# Fitting a minibinder to a GIY-YIG nuclease

How do you grip a surface where lysines, polar side chains and backbone groups mingle with a few greasy residues? That is the problem posed by this site on a GIY-YIG nuclease family protein from Paenibacillus, met here by a 94-residue minibinder. All structures and binding outcomes below are computed, not measured.

Target sequence: MFTIKDELLSMIRVAGVKVLDEQIQVENRGNPHKLTKLNGKIVVYTFSYEGQHLKIGKAGPKSAARVNSHHYDPDSSMSNLSKSILGDTDFELYALSKSTVGEWIKNNTERIDILIDYQLGIFILNFVEAYLHLKFQPKYEGYEGQRRK

Starting binder: SDAETMLRQYSAEEILELSVEDMESVGEEFGVTPEQVSEPSLEYFKSLSKEDGKKRFASILDELREEIASGASAAEKAETFRELLAVHKVIQAQ

Co-folded model of the target and the binder:
């Protein structure tokens, strides 16, 4: 069994792109989710609940505020994790509200951040995002017909 | 805003651990640039012990949180964030 990091490094190298092991870091945010530090890196991150991935995000190096708030705050955008959870009947038993859903996400989902050296560039960022979408098929990221059976 | 939400949801200790670069990117949402941190502010915070600097950071953060909650003007919040950024820079240099 290979880690996500091992899979990514292998695929990038098969594509003929040089990558050092330390240029891709995979971090679990813990429970409750700890603050993500970017330090000039780019990031792709995923949220899962009981093994089901719900949402995937990506962000550039100047996004420290965004990566630590966007999916926890239903008022941050029209389409984010917290809004999706609030509208999902599968989570009705928790009686979540705009004021409670952010804390619930921090305590009840797993968040994995894939931190990528900026030098690897936008094509690697987009590749990692696409790979995670293919691998995890997150609940809120597409039309039902786009999912494999 | 994302910056205001983040500042409310994490402890002063966690926010202190942000790099200067990350904290400056948070400041962009308050309309604050690194150049706006005055040298007199930096010198004042440098005169504090490390422990007193951390207490001052937490106090300024609490002030900013109160301003956010009460609907303070953008100018008031930007001024408070400039102080937060200044003390953060000093602590990070230690």
């Amino acid at each position: 069994m290979f880690t996500i990091k091992d899979e990514l490094l292998s695929m990038i190298r098969v594509a003929g792109v040089k990558v050092l092991d330390e240029q891709i870091q995979v971090e679990n945010r813990g429970n409750p989710h700890k603050l993500t530090k970017l330090n000039g890196k780019i990031v792709v991150y995923t949220f899962s609940y009981e093994g089901q991935h719900l949402k995937i995000g990506k962000a550039g190096p100047k996004s420290a505020a965004r990566v630590n708030s966007h999916h926890y705050d239903p008022d941050s955008s029209m389409s984010n994790l917290s809004k999706s959870i609030l509208g999902d009947t599968d989570f009705e038993l928790y009686a979540l509200s705009k004021s409670t859903v952010g804390e619930w996400i921090k305590n009840n989902t797993e968040r994995i951040d894939i931190l990528i050296d900026y030098q690897l560039g936008i094509f690697i960022l987009n590749f990692v995002e696409a790979y995670l979408h293919l691998k995890f098929q997150p609940k809120y990221e597409g039309y039902e017909g786009q999912r494999r059976k | 805003s994302d910056a205001e939400t983040m500042l409310r949801q994490y402890s002063a200790e966690e926010i202190l651990e942000l790099s200067v670069e990350d904290m400056e990117s948070v400041g962009e949402e308050f309309g604050v640039t690194p150049e706006q941190v005055s040298e007199p502010s930096l010198e004042y915070f440098k005169s504090l012990s490390k422990e007193d600097g951390k207490k001052r950071f937490a106090s300024i953060l609490d002030e900013l949180r109160e301003e956010i909650a009460s609907g303070a003007s953008a100018a008031e919040k930007a001024e408070t964030f400039r102080e937060l950024l200044a003390v953060h820079k000093v602590i990070q240099a230690q």

## Q9E/L18M

How should the Q9E/L18M variant rank against the starting design?

Result: Far below it in predicted binding. Originally, binder Gln9 makes a backbone hydrogen bond to target Lys106, while binder loop residue Leu18 rests against target Leu35 and Lys37. The variant cannot be placed reliably, so contacts offer no explanation.

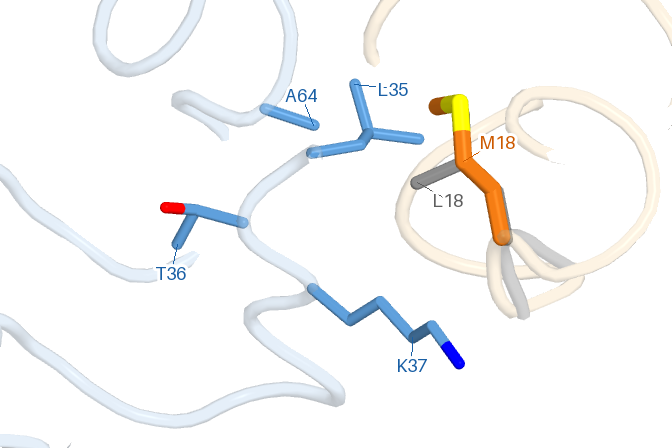
L18M overlaid on the earlier pose near target Leu35 and Lys37, with the old side chain gray, the new orange and target residues blue. Each close-up shows one of several predicted models, with close polar atoms joined by dashes; only those that persist from model to model count as bonds in the text.

## Q9L/E43K

How does Q9L/E43K rate as a modification?

Result: Beneficial, the prediction says, making it the running best. In the binder's first helix, Leu9 keeps the backbone bond to target Lys106 and adds packing against target Tyr72, although binder Tyr10 loses its hydrogen bond to target Asn68's backbone. Leucine against an aromatic ring plausibly helps, but E43K, with no steady target contact, may contribute.

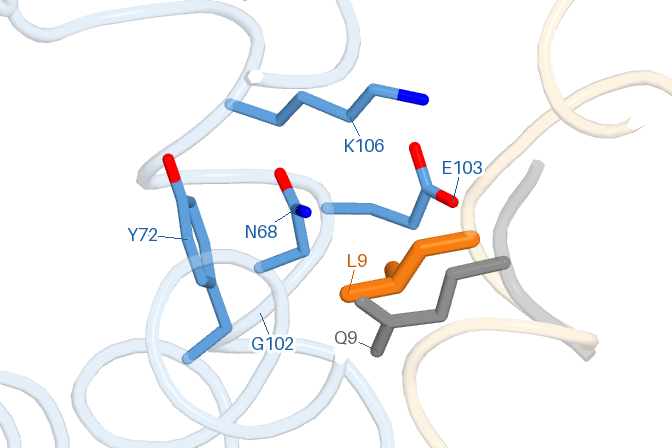
Q9L beside target Tyr72 and Lys106.

## L18Q/E29M

Does L18Q/E29M push affinity up or down?

Result: Neither, it seems from the model, and the running best stays. Binder Gln18 keeps target Leu35 but lets go of Lys37, while binder position 29 still only grazes target Ala65. Possibly compensating, binder Leu9 now leans on target Lys106, and binder Tyr10 regains its hydrogen bond.

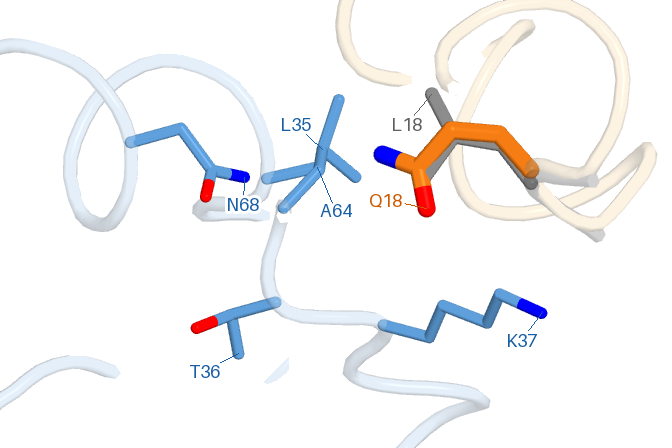
L18Q beside target Leu35 and Lys37.

## D2E/L18F

Does D2E/L18F improve complementarity at the interface?

Result: Yes, predicted binding improves, and both substitutions carry forward. The longer binder Glu2 trades side-chain hydrogen bonds with target Ser69 and Ser76 for a salt bridge to Arg66. The larger binder Phe18 reaches target Ala64 as well as Leu35 and Lys37, and binder Leu9 gains packing against target Lys106. Charge pairing, broader nonpolar contact or both could be responsible.

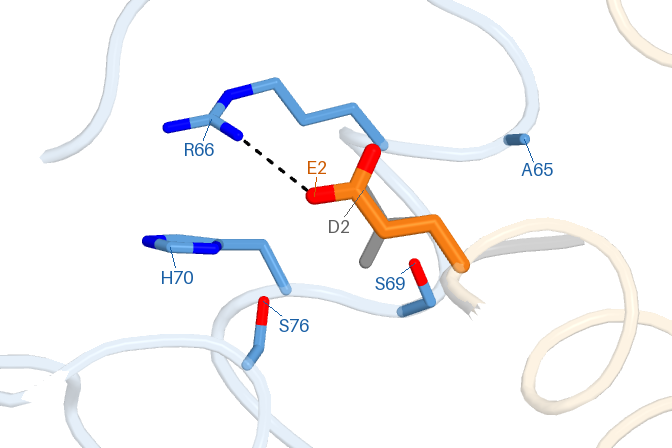
D2E beside target Arg66, Ser69 and Ser76.

## M6S/Y10L

What does M6S/Y10L do to affinity?

Result: Reduces it sharply in the prediction. Binder Met6 and Tyr10 both lie against target Leu35 and Asn68, with the tyrosine also reaching Lys106. Shrinking both may hollow out this patch, though the variant gives no dependable pose to check.

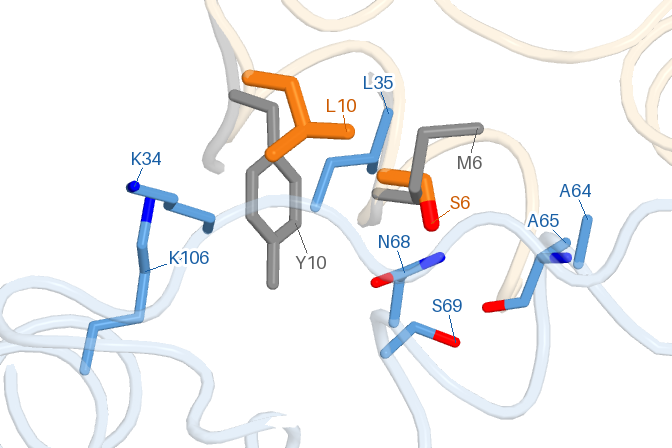
M6S/Y10L overlaid on the earlier pose near target Leu35, Asn68 and Lys106.

## E29Q/E83K

Where does E29Q/E83K rank against the running best?

Result: Above it in predicted binding, so it takes over. Binder position 29, in the third helix, only brushes target Ala65 before and after, and position 83, in the sixth, has no lasting target contact. The contacts do not explain this gain.

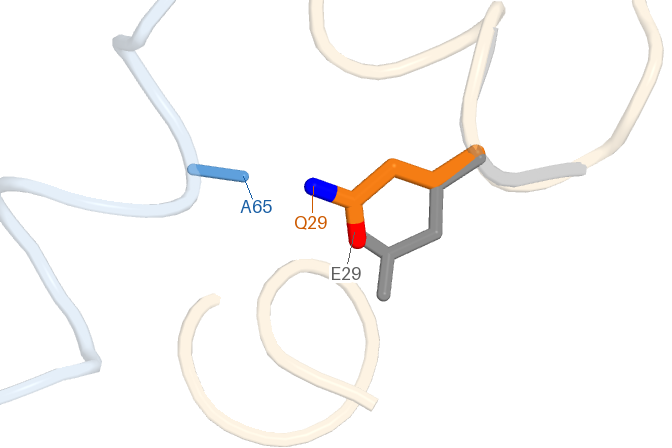
E29Q beside target Ala65.

## E2D/L9N

Is E2D/L9N beneficial, harmful or neutral?

Result: Very harmful, according to the model, with no trustworthy pose. The substitutions shorten the binder's partner for target Arg66 and put a polar amide where leucine met target Tyr72 and Lys106. Either could undermine the first helix's hold.

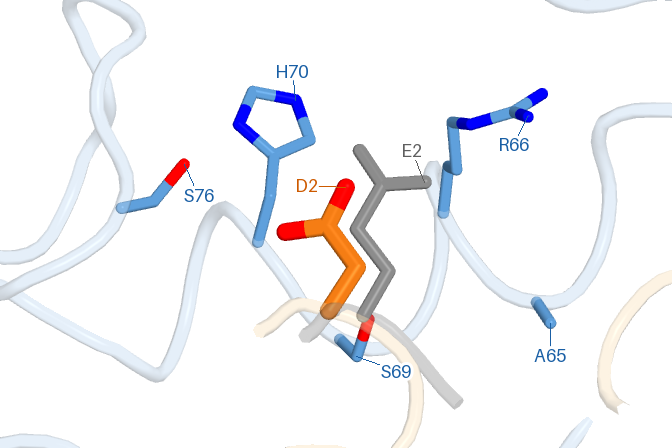
E2D beside target Arg66 and Ser69.

## E17Q/S25Q

Which way does E17Q/S25Q move affinity?

Result: Far down, as computed. Neutral Gln17, in the binder's second helix, loses the salt bridge to target Lys37. Binder Gln25 stays against target Lys62 and adds a hydrogen bond to Pro61's backbone, but binder Val26 comes off target Ala65. The new bond apparently cannot repay those losses.

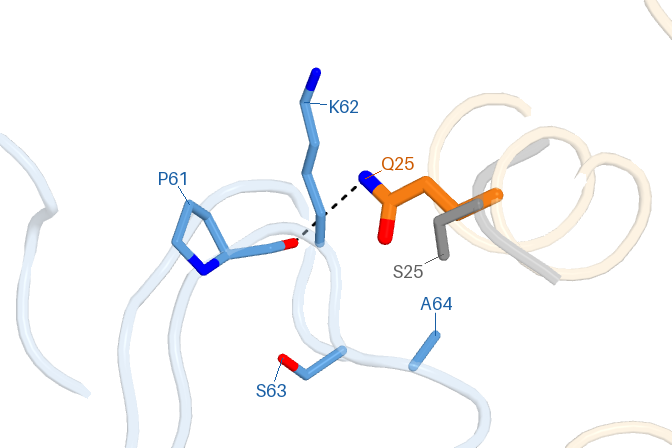
S25Q beside target Pro61 and Lys62.

## E14D/S19P

Does E14D/S19P make for a better fit?

Result: No, predicted binding is about unchanged, and neither substitution is kept. The shorter binder Asp14 loses the hydrogen bond to target Leu35's backbone and most contact with that residue. Binder Pro19 replaces serine's hydrogen bond to target Asn39 with packing against Lys37 and Asn39, perhaps offsetting the loss.

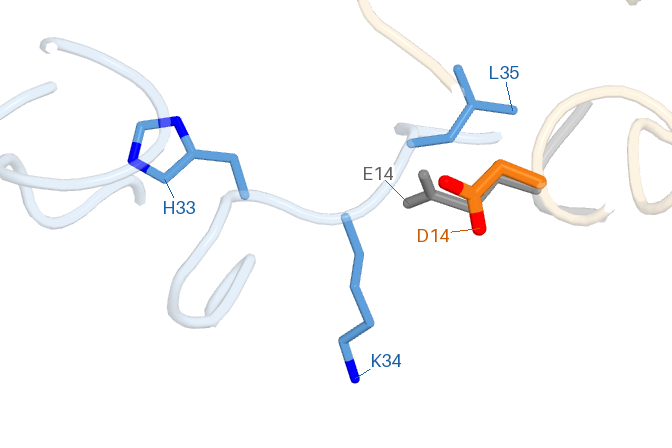
E14D beside target His33, Lys34 and Leu35.

## I15V/F18E

What happens to affinity with I15V/F18E?

Result: It is predicted to fall steeply. Binder position 15 remains marginal, but Glu18 keeps only target Leu35, giving up Lys37 and Ala64. Nearby, binder Glu14 loses its packing and Glu17 its salt bridge. A carboxylate is probably a poor replacement for a ring covering nonpolar surface, though I15V may share the blame.

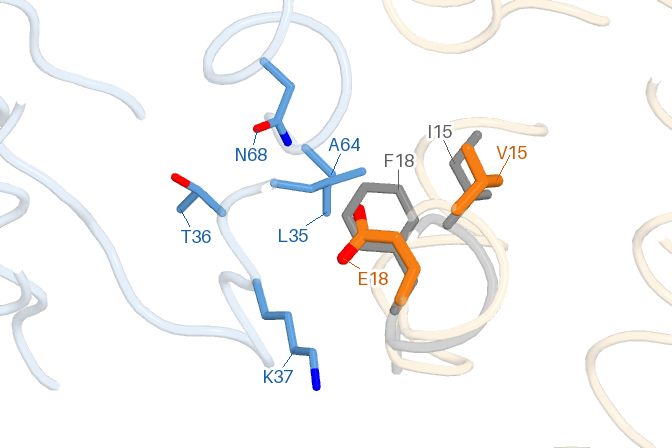
I15V/F18E beside target Leu35, Lys37 and Ala64.

## T5I/Y10F

How does T5I/Y10F compare with the running best?

Result: Far below it in modelled binding, with no reliable placement. Each substitution removes a hydroxyl. Binder Thr5 hydrogen-bonds to target Asp73, which isoleucine's side chain cannot do. Binder Tyr10 only packs in the running best, but hydrogen-bonds in some other designs, so either loss might matter.

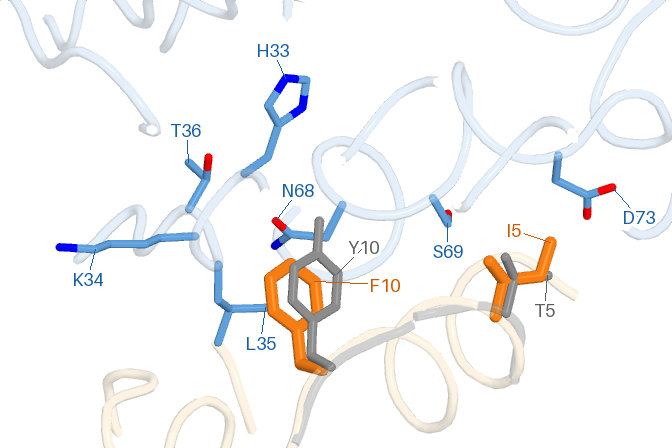
T5I/Y10F overlaid on the earlier pose near target Leu35, Asn68 and Asp73.

## M6A/E17A

How should we rate M6A/E17A?

Result: Harmful to predicted binding. Binder Ala6 still meets target Asn68 but no longer Leu35, and binder Ala17 forfeits the salt bridge to target Lys37. Binder Phe18 also leaves that lysine, while binder Ser19 touches target Asn39 without its hydrogen bond. The methyl groups seem too small to maintain this network.

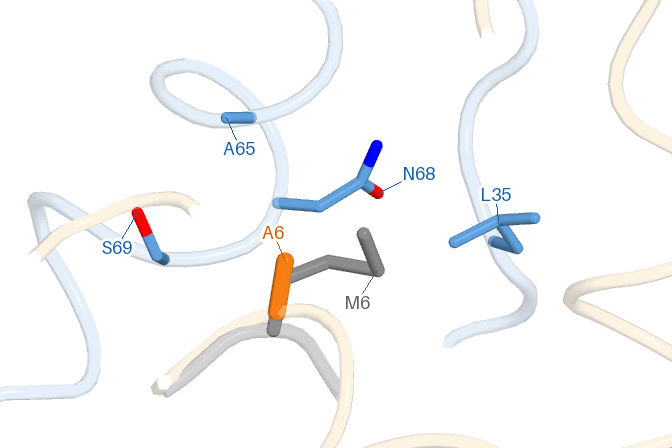
M6A beside target Leu35 and Asn68.

## E2I/T5F

Does E2I/T5F send affinity up or down?

Result: Down, the model suggests. Binder Ile2 still lies against target Ala65 and Arg66, but without the salt bridge. Binder Phe5 gains contact with target Tyr72 while losing the hydrogen bond to Asp73. Extra nonpolar bulk appears a poor trade beside these charged residues.

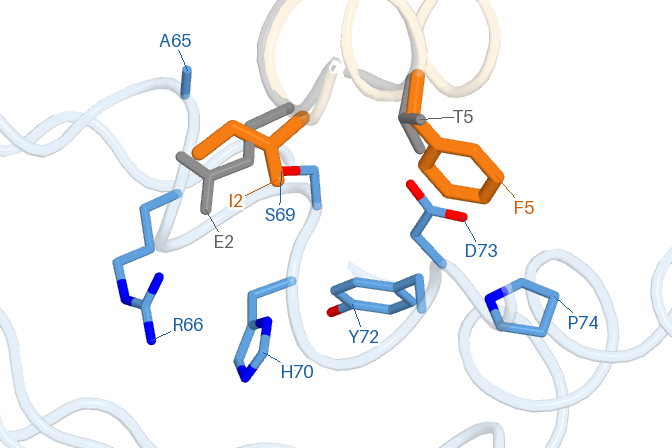
E2I/T5F beside target Arg66, Tyr72 and Asp73.

## E2D/L9T

Does E2D/L9T improve the match to the target?

Result: No, predicted binding worsens. Binder Asp2 exchanges the salt bridge with target Arg66 for hydrogen bonds to Ser69 and Ser76. Binder Thr9 loses target Tyr72 and scarcely reaches Lys106. Binder Tyr10 gains hydrogen bonds to target Lys106 and the Asn68 backbone, while binder Glu14 loses its own. Reach plausibly matters at both substituted positions.

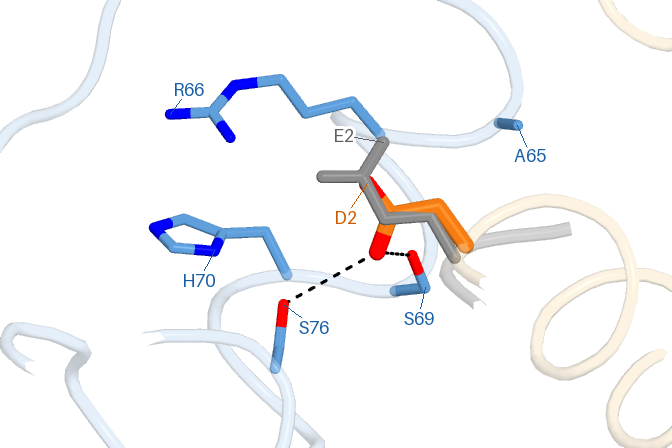
E2D beside target Arg66, Ser69 and Ser76.

## E17P/E21R

What effect does E17P/E21R have on affinity?

Result: A large predicted reduction. Binder Pro17 removes the salt bridge to target Lys37 and may distort the second helix, where binder Glu14 loses its hold on target Leu35. Binder Arg21 settles against target Gly40, which glutamate only skimmed, but binder Leu9 stops packing against target Lys106.

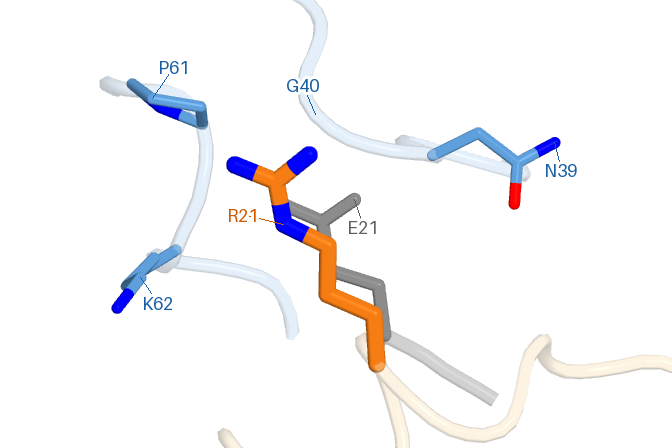
E21R beside target Asn39 and Gly40.

## What this target wants

The overall best design carries D2E/Q9L/L18F/E29Q/E43K/E83K. It is predicted to bind far better than the start, with a confidently modelled interface.

Final binder: SEAETMLRLYSAEEILEFSVEDMESVGEQFGVTPEQVSEPSLKYFKSLSKEDGKKRFASILDELREEIASGASAAEKAETFRKLLAVHKVIQAQ

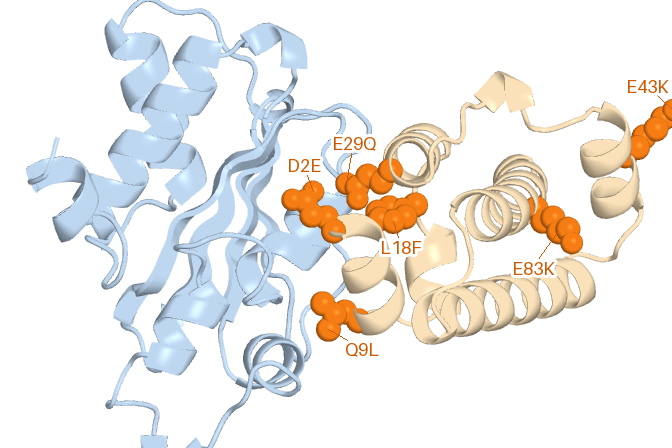
The final complex, with the target pale blue, the binder pale orange and substituted side chains as orange spheres.

Substitutions came in pairs, so individual preferences are inferred. The predictions favor substantial packing side chains on the binder: Met6, Tyr10 and Phe18 around target Leu35, and Leu9 against target Tyr72.

Around these, they favor matched polar partners: binder Glu2 for target Arg66, binder Glu17 for target Lys37, and binder Thr5 for target Asp73. Binder Asp22, never varied, hydrogen-bonds to the backbone of target Leu38 and Asn39.

The predictions argue against shrinking binder Met6, replacing Tyr10, making position 9 small or acidic, or putting an acid at 18. They also disfavor greasy replacements at binder positions 2 and 5, and every variant that gives up Glu17 fares worse.